Engineer: The target is a PqqD family protein from Nocardia: MNTPSPTMPTAAAASVTRTGDMWTLVPSTADGEVLVVNHTGHQIFQHCDGRHSASDIAHELAEMTGVSADDVIEDVTRFVHRLAAAGLVAR

The starting nanobody, numbered sequentially along its chain: QVQLQESGGGLVQPGGSLRLSCAASGSFFRLPTMGWYRQAPGKQREPVAISYPNRPPEYAEPVKGRFTISRDNAQNKVYLQMNSLKPEDTAVYYCWLKELFTGQESWGQGTQVTVSS

Predicted complex (target, then binder):
């Protein structure tokens, strides 16, 4: 059993469907939660590959959104936790 | 789920001032986009003032120079200071929030602002 890795999040198996500018993330587990995300949320999910910390993801997003990494790192961390709670990121 | 609760509406004479407040609860995000829309009787809901996390606020043209949006991120509140109120500002004012990574929008139930002598 792997130790949870909140510092380097890893996406769990999930179905990803794009409709327009939104992505629907459907966890593989029966008790998971479907999340609908925008482009930025989808980019965070794609960076949950076990090789990026929340800080790394925040820096990537700063270039895409114009918000400084320091301003967004708390929200990225919270969103990763939300993905994990939904069964979309490994616990 | 985000819940938005407006307050501060009421009846005021032309030229008067009101300050609207909106408290957000249940948000997981510190830096959502937040703002105010309004809807006058028989009209479509329209944006009034929008507060962005990373750029200056935007205002509808009829309210520029008279209305100021501000926020208290520690308390998850947004405010609308409305000065030099005119009868055409009469409307139900709705707090609005858009989540940073889901784009999910949430609306308050609205607060009535009536500008009349």
């Amino acid at each position: 059993m792997n130790t949870p890795s909140p510092t380097m999040p890893t996406a769990a198996a999930a179905s990803v469907t794009r409709t327009g500018d939104m992505w629907t993330l459907v966890p593989s587990t029966a008790d998971g939660e479907v999340l609908v995300v925008n482009h930025t949320g989808h980019q965070i999910f794609q960076h949950c590959d076990g090789r990026h910390s929340a800080s790394d993801i925040a820096h990537e997003l700063a270039e895409m959104t114009g918000v400084s990494a320091d301003d967004v790192i708390e929200d990225v961390t919270r969103f990763v936790h939300r993905l994990a709670a939904a069964g979309l990121v490994a616990r | 789920q985000v819940q938005l609760q407006e307050s501060g509406g009421g009846l005021v004479q032309p030229g008067g001032s009101l300050r609207l407040s909106c408290a957000a609860s249940g948000s997981f995000f510190r830096l959502p986009t937040m703002g105010w829309y309004r809807q006058a009787p028989g009209k479509q809901r329209e944006p009034v003032a929008i507060s962005y996390p990373n750029r200056p606020p935007e205002y509808a043209e009829p309210v520029k120079g008279r209305f100021t949006i501000s926020r208290d991120n520690a308390q998850n509140k947004v405010y609308l200071q409305m000065n030099s109120l005119k009868p055409e500002d009469t409307a139900v004012y709705y707090c609005w929030l858009k989540e940073l990574f889901t784009g999910q929008e949430s609306w308050g139930q609205g607060t009535q602002v009536t500008v009349s002598s």

Analyst: All structures and outcomes here are predictions from modeled interfaces, not measurements.

Engineer: The first round changes the nanobody's CDR3: leucine 100 to glycine, glycine 103 to serine and glutamine 104 to glutamate. Leu100's backbone hydrogen-bonds to target Asn38, which Gly103 grazes, while Gln104 has no lasting contact. What happens?

Analyst: The variant underperforms in silico. It has no reliable pose, so the contacts cannot explain why. The starting design remains the parent.

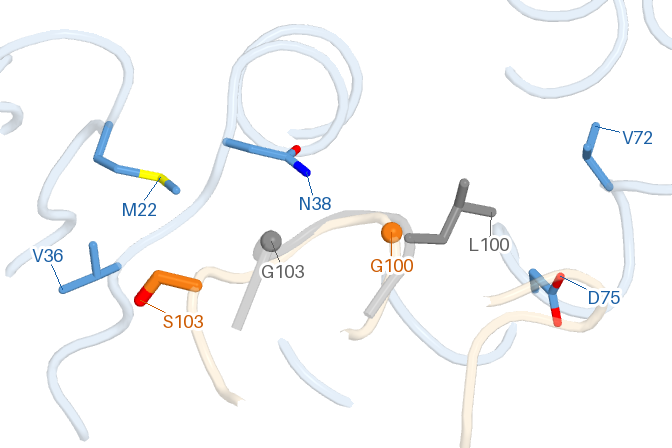
Positions 100 and 103 as glycine and serine near target Met22 and Asn38, with old side chains gray, new ones orange and target residues blue. These views use one predicted model apiece and draw its polar contacts as dashes; the description keeps to bonds found in a majority of the models.

Engineer: What about arginine 30 to isoleucine, with glycine 103 to serine? Arg30, in CDR1, forms a salt bridge with target Glu74 and a backbone hydrogen bond to Asp75.

Analyst: The calculation disfavors the pair, and the pose is uncertain. Isoleucine cannot form that salt bridge, but neither swap can be blamed individually.

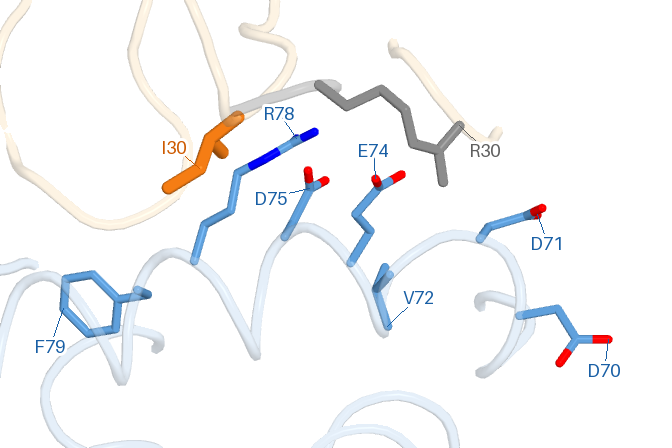
Arginine 30 to isoleucine, near target Asp71, Glu74 and Asp75.

Engineer: Next come phenylalanine 29 to tyrosine, proline 56 to serine and proline 57 to threonine. Phe29 rests against target Asp75 and Phe79; the CDR2 prolines make no regular contact.

Analyst: This outperforms the parent in silico by a wide margin and replaces it. Tyr29 keeps the same partners, and Ser56 and Thr57 stay off the target. The binder's Leu31 gains target Val72, and its Phe101 gains Gly41. The loops may settle better, though no swap is isolated.

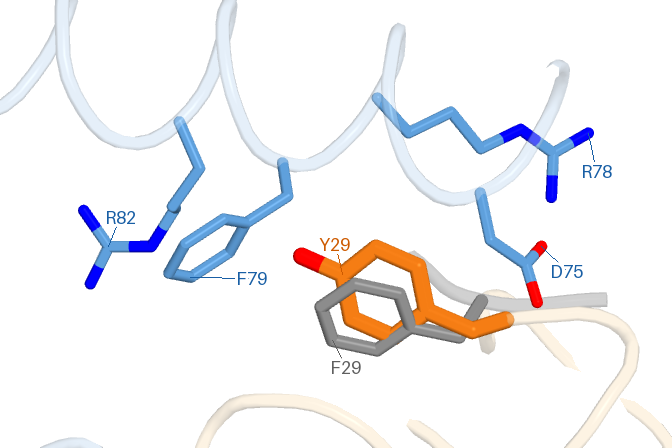
Phenylalanine 29 to tyrosine, beside target Asp75, Arg78 and Phe79.

Engineer: On that parent, how do arginine 30 to isoleucine, leucine 100 to phenylalanine and glycine 103 to serine fare? The old residues contact target Glu74, Asp75 and Asn38 as before.

Analyst: They are predicted to be very harmful. No dependable pose emerges, so crowding by the new ring is only a guess.

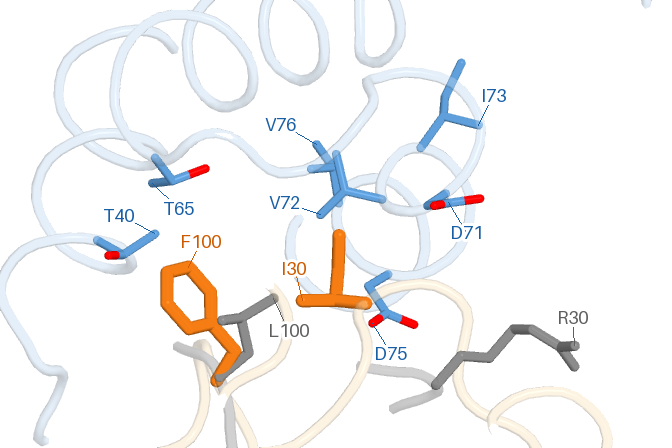
Isoleucine 30 and phenylalanine 100, overlaid on the parent's pose near target Thr40, Val72 and Asp75.

Engineer: Take leucine 31 to tryptophan, proline 53 to isoleucine and glycine 103 to histidine. Leu31 lies against target Asp71 and Val72, its backbone bonded to Asp75. Pro53 brushes target Val67, and Gly103 brushes Asn38.

Analyst: The set underperforms in silico. Trp31 hydrogen-bonds to target Asp71's backbone but loses Val72 and the Asp75 bond. Ile53 meets target Thr65 and Val67, while His103 reaches Asp21, Met22 and Asn38. These additions perhaps fail to repay what position 31 loses.

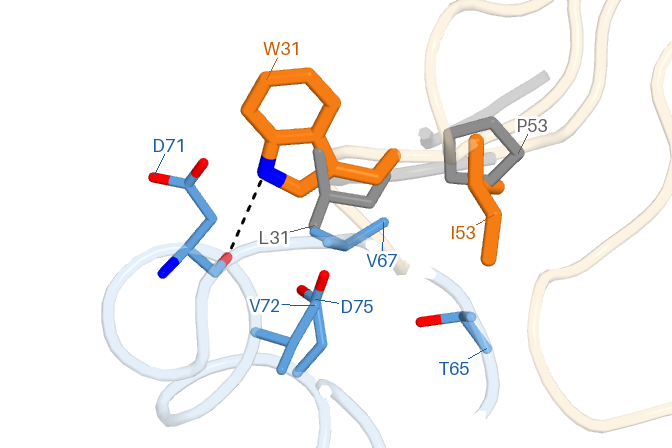
Leucine 31 to tryptophan and proline 53 to isoleucine, near target Thr65, Val67, Asp71 and Val72.

Engineer: And arginine 30 to proline, asparagine 54 to tyrosine and phenylalanine 101 to proline? Arg30 holds target Glu74 and Asp75, and Asn54 skims Thr65 through Val67. Phe101 bonds backbone to backbone with target Asn38 and nestles among Thr40, Gly41, Ile44, Leu61, Asp75, Val76 and Phe79.

Analyst: The calculation strongly disfavors them and finds no convincing pose. Proline lacks an amide hydrogen, so it may disrupt backbone bonding at either site, and position 101 also loses its ring.

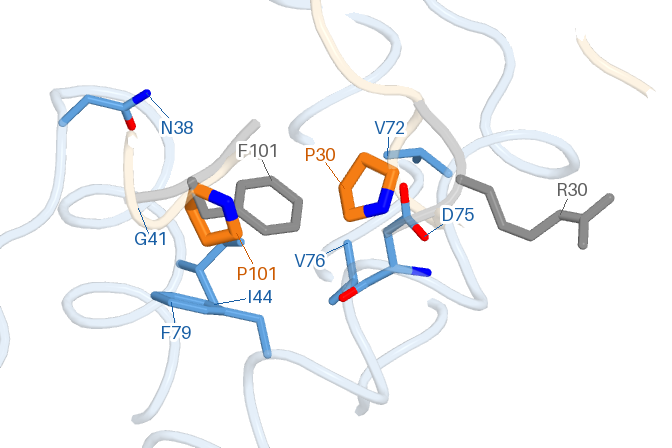
Prolines at 30 and 101, overlaid on the parent's pose near target Asn38, Ile44 and Asp75.

Engineer: Consider proline 53 to phenylalanine, leucine 100 to methionine and phenylalanine 101 to valine. Pro53 grazes target Val67, Leu100 bonds to Asn38, and Phe101 occupies the pocket by Ile44.

Analyst: In silico this falls far below the parent, with the pose unresolved. Valine is hydrophobic but probably too short for that pocket, although the other swaps could contribute.

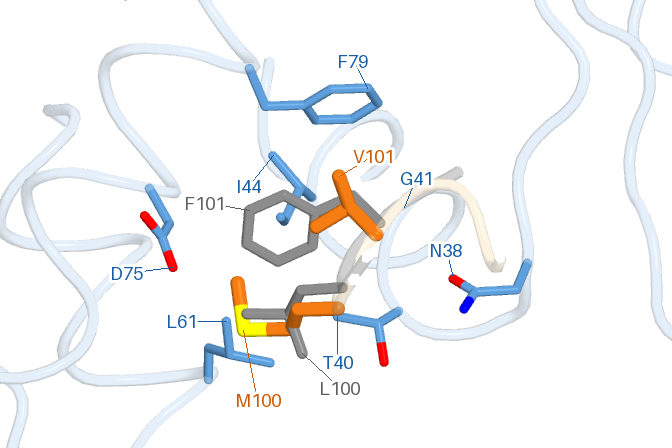
Phenylalanine 101 to valine and leucine 100 to methionine, near target Asn38, Ile44 and Phe79.

Engineer: How about tyrosine 29 to phenylalanine, leucine 31 to histidine and glycine 103 to glutamine? Tyr29 leans on target Asp75 and Phe79, Leu31 on Asp71 and Val72, and Gly103 is close to Asn38.

Analyst: Together they are predicted to be very harmful, and no pose is trustworthy. Polar histidine may suit target Val72 poorly; the lost tyrosine hydroxyl cannot be judged separately.

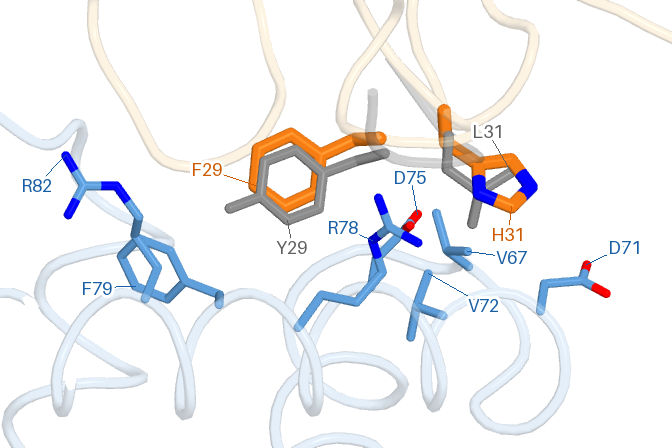
Leucine 31 to histidine and tyrosine 29 to phenylalanine, near target Val72, Asp75 and Phe79.

Engineer: Suppose we take asparagine 54 to aspartate, at the edge of target Thr65 through Val67, and phenylalanine 101 to arginine, in the Ile44 pocket.

Analyst: That is heavily disfavored by the calculation, and placement is uncertain. Burying a charge in a largely hydrophobic pocket is plausibly costly, even with target Asp75 nearby.

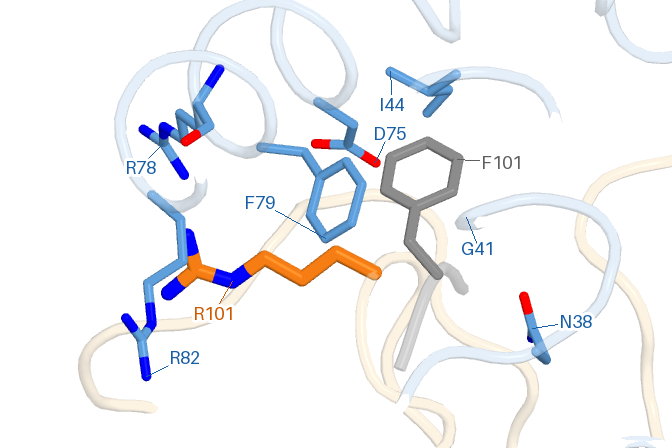
Phenylalanine 101 to arginine, overlaid on the parent's pose near target Ile44, Asp75 and Phe79.

Engineer: What of tyrosine 29 to arginine and asparagine 54 to histidine? Tyr29 covers target Asp75 and Phe79, while Asn54 only skims the Val67 region.

Analyst: The pair underperforms badly in silico, without a credible pose. Arginine could pair with target Asp75 in principle, but may replace the ring poorly against Phe79.

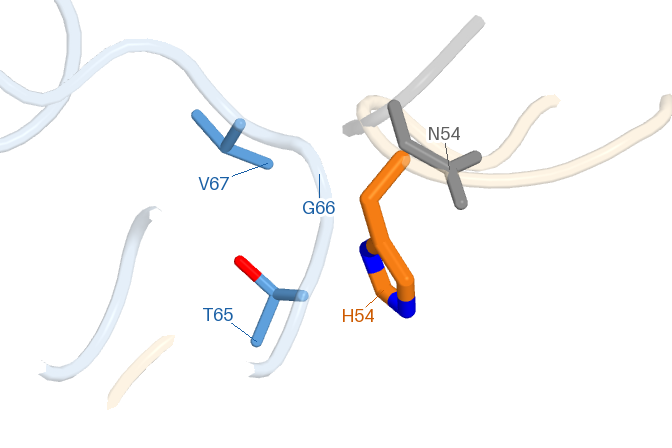
Asparagine 54 to histidine, overlaid on the parent's pose beside target Thr65, Gly66 and Val67.

Engineer: This round pairs proline 32 to asparagine with glycine 103 to serine. Pro32 has no consistent target contact, and Gly103 just reaches target Asn38.

Analyst: The calculation favors it, making it the parent. Asn32 stays off the target, while Ser103 meets target Met22 and hydrogen-bonds to Asn38. That bond may help, but Ser103 also appears in earlier losing variants, so its companions seem to matter.

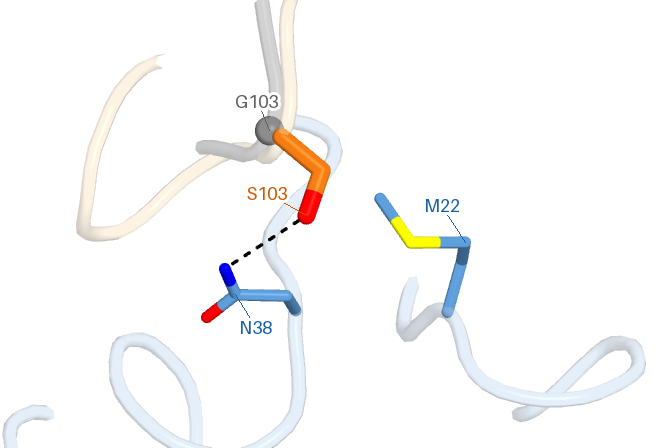
Glycine 103 to serine, beside target Met22 and Asn38.

Engineer: Then tyrosine 29 to lysine and leucine 31 to valine? Tyr29 now contacts target Asp75, Arg78 and Phe79; Leu31 still touches Asp71 and Val72 and bonds to Asp75.

Analyst: They are predicted to do considerable harm. Lys29 only grazes target Glu74 and Asp75. Val31 keeps its packing but loses the backbone bond, and binder Phe28 and Arg30 lose theirs to target Arg78 and Asp75. CDR1 appears to loosen, possibly for want of the ring.

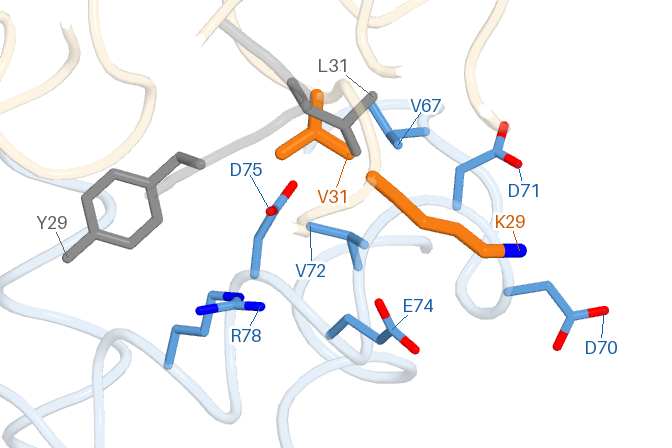
Leucine 31 to valine and tyrosine 29 to lysine, near target Val72, Glu74 and Asp75.

Engineer: Take tyrosine 29 to aspartate, phenylalanine 101 to tryptophan and threonine 102 to methionine. Tyr29 and Phe101 both contact target Asp75 and Phe79; Thr102 lightly touches Met22 and Val36 through Asn38.

Analyst: The variant is strongly disfavored by the calculation and has no settled pose. Asp29 might repel target Asp75, and tryptophan might overfill the pocket.

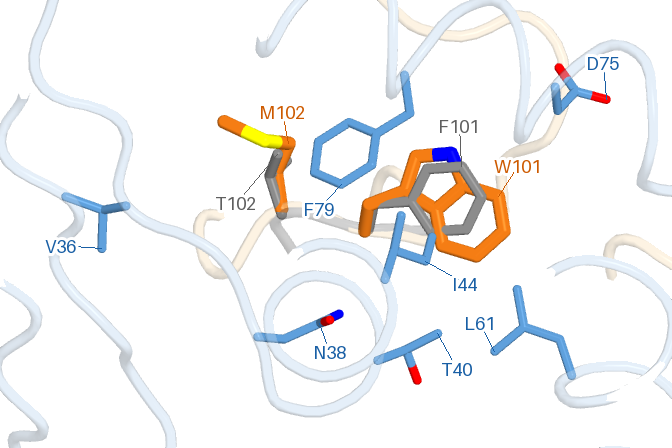
Phenylalanine 101 to tryptophan and threonine 102 to methionine, near target Val36, Asn38 and Ile44.

Engineer: What about arginine 30 to isoleucine, glutamate 99 to aspartate and leucine 100 to glycine? Arg30 has its salt bridge to target Glu74, Glu99 grazes Asn38, and Leu100's backbone bonds to Asn38.

Analyst: This outperforms the parent in silico and is carried forward. Ile30 gives up the salt bridge, rests on target Asp71 and keeps the backbone bond to Asp75. Gly100 retains the Asn38 bond, and Asp99 still grazes that residue. Binder Leu31 trades target Asp71 for Val67, while Tyr29 loses Arg78 and Phe101 loses Val76. The contacts don't clearly explain the gain, and Ile30 and Gly100 both appear in losing variants, so context probably matters.

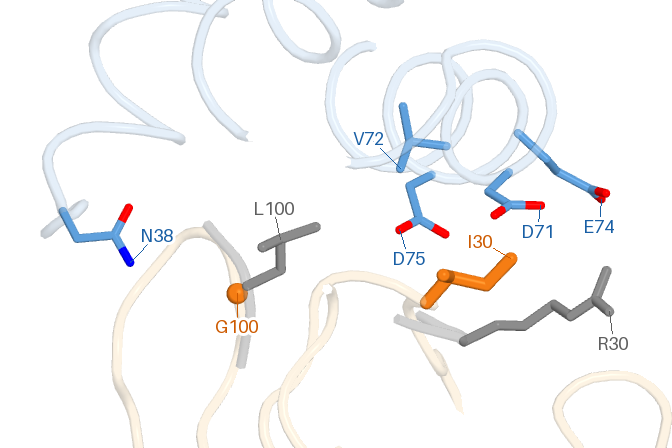
Arginine 30 to isoleucine and leucine 100 to glycine, near target Asn38, Asp71 and Asp75.

Engineer: Next are serine 27 to alanine, proline 53 to isoleucine and phenylalanine 101 to tryptophan. Ser27 brushes target Arg78, Pro53 brushes Val67, and Phe101 sits in its pocket.

Analyst: The predicted harm is large. The nanobody adopts a different pose, with Ala27 on target Val36 and Ile53 on Val67. Trp101 loses the Asn38 bond, instead bonding to target His39 and contacting Gln43, Leu61 and Met64. The larger ring may not fit the original site.

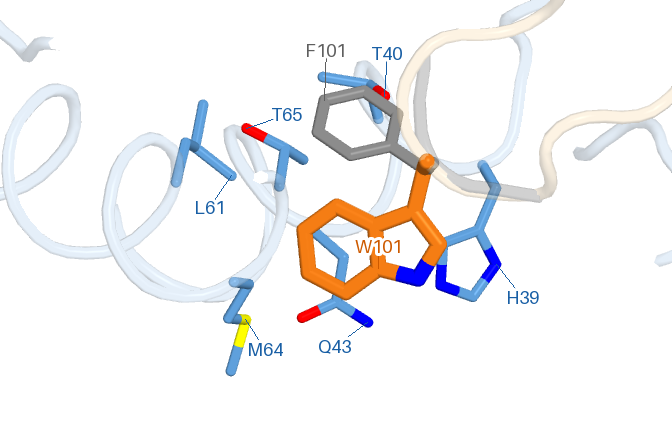
Phenylalanine 101 to tryptophan near target His39, Gln43 and Met64, with the parent overlaid on the variant's pose.

Engineer: And phenylalanine 28 to leucine, threonine 102 to serine and serine 103 to leucine? Phe28's backbone bonds to target Arg78, Thr102 skims Val37 and its surroundings, and Ser103 engages Met22 and Asn38.

Analyst: These markedly underperform in silico. The pose shifts: Leu28 meets target Phe79 without the Arg78 bond, Ser102 grazes His39, and Ile30 adds packing on Asp75. Leu103 has no stable contact. Losing hydrogen bonds in both loops may account for the result.

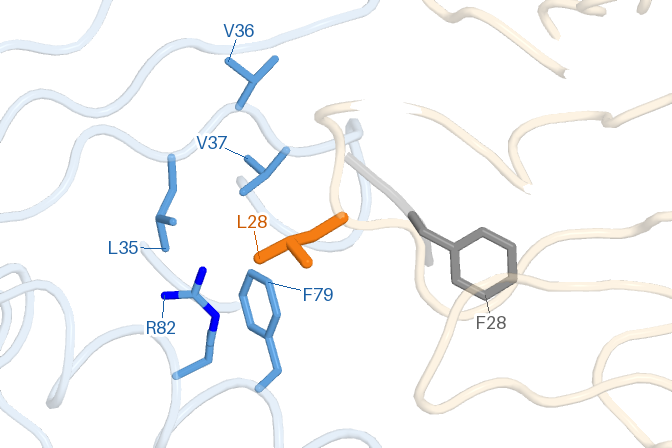
Phenylalanine 28 to leucine near target Val36, Val37 and Phe79, with the parent overlaid on the variant's pose.

Engineer: Which design is best overall?

Analyst: The round fourteen design, which far outperforms the start in silico and has a confidently predicted interface. It carries Tyr29, Ile30, Asn32, Ser56, Thr57, Asp99, Gly100 and Ser103.

Its sequence is: QVQLQESGGGLVQPGGSLRLSCAASGSFYILNTMGWYRQAPGKQREPVAISYPNRSTEYAEPVKGRFTISRDNAQNKVYLQMNSLKPEDTAVYYCWLKDGFTSQESWGQGTQVTVSS

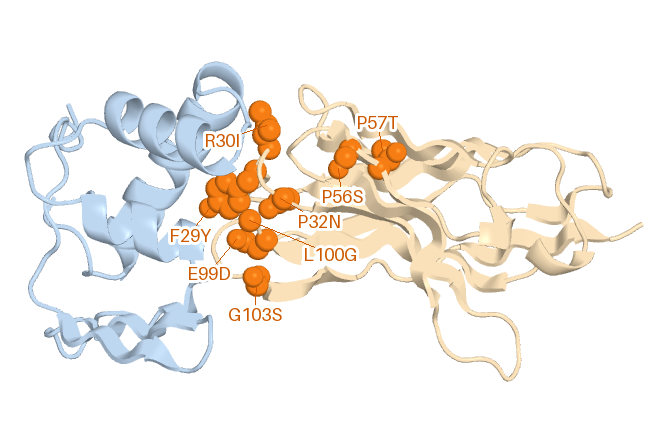
The final complex, with the target pale blue, the binder pale orange and side chains that differ from the start as orange spheres.

Engineer: So what does this target want from a binder?

Analyst: The predictions favor phenylalanine at binder position 101, set among target Thr40, Gly41, Ile44, Asp75 and Phe79. Around it, they favor backbone bonds from positions 100 and 101 to target Asn38, with glycine sufficient at 100 and a small polar serine at 103.

In CDR1, they favor an aromatic ring at 29 against target Asp75 and Phe79, and leucine at 31 against Val67 and Val72. Backbone bonds run from binder 28 to target Arg78 and from 30 and 31 to Asp75, while the salt bridge at 30 appears dispensable.

They disfavor variants with a charge at 29, or any tested replacement of Leu31 or Phe101. Since swaps always come in groups, these preferences for individual positions remain inferences.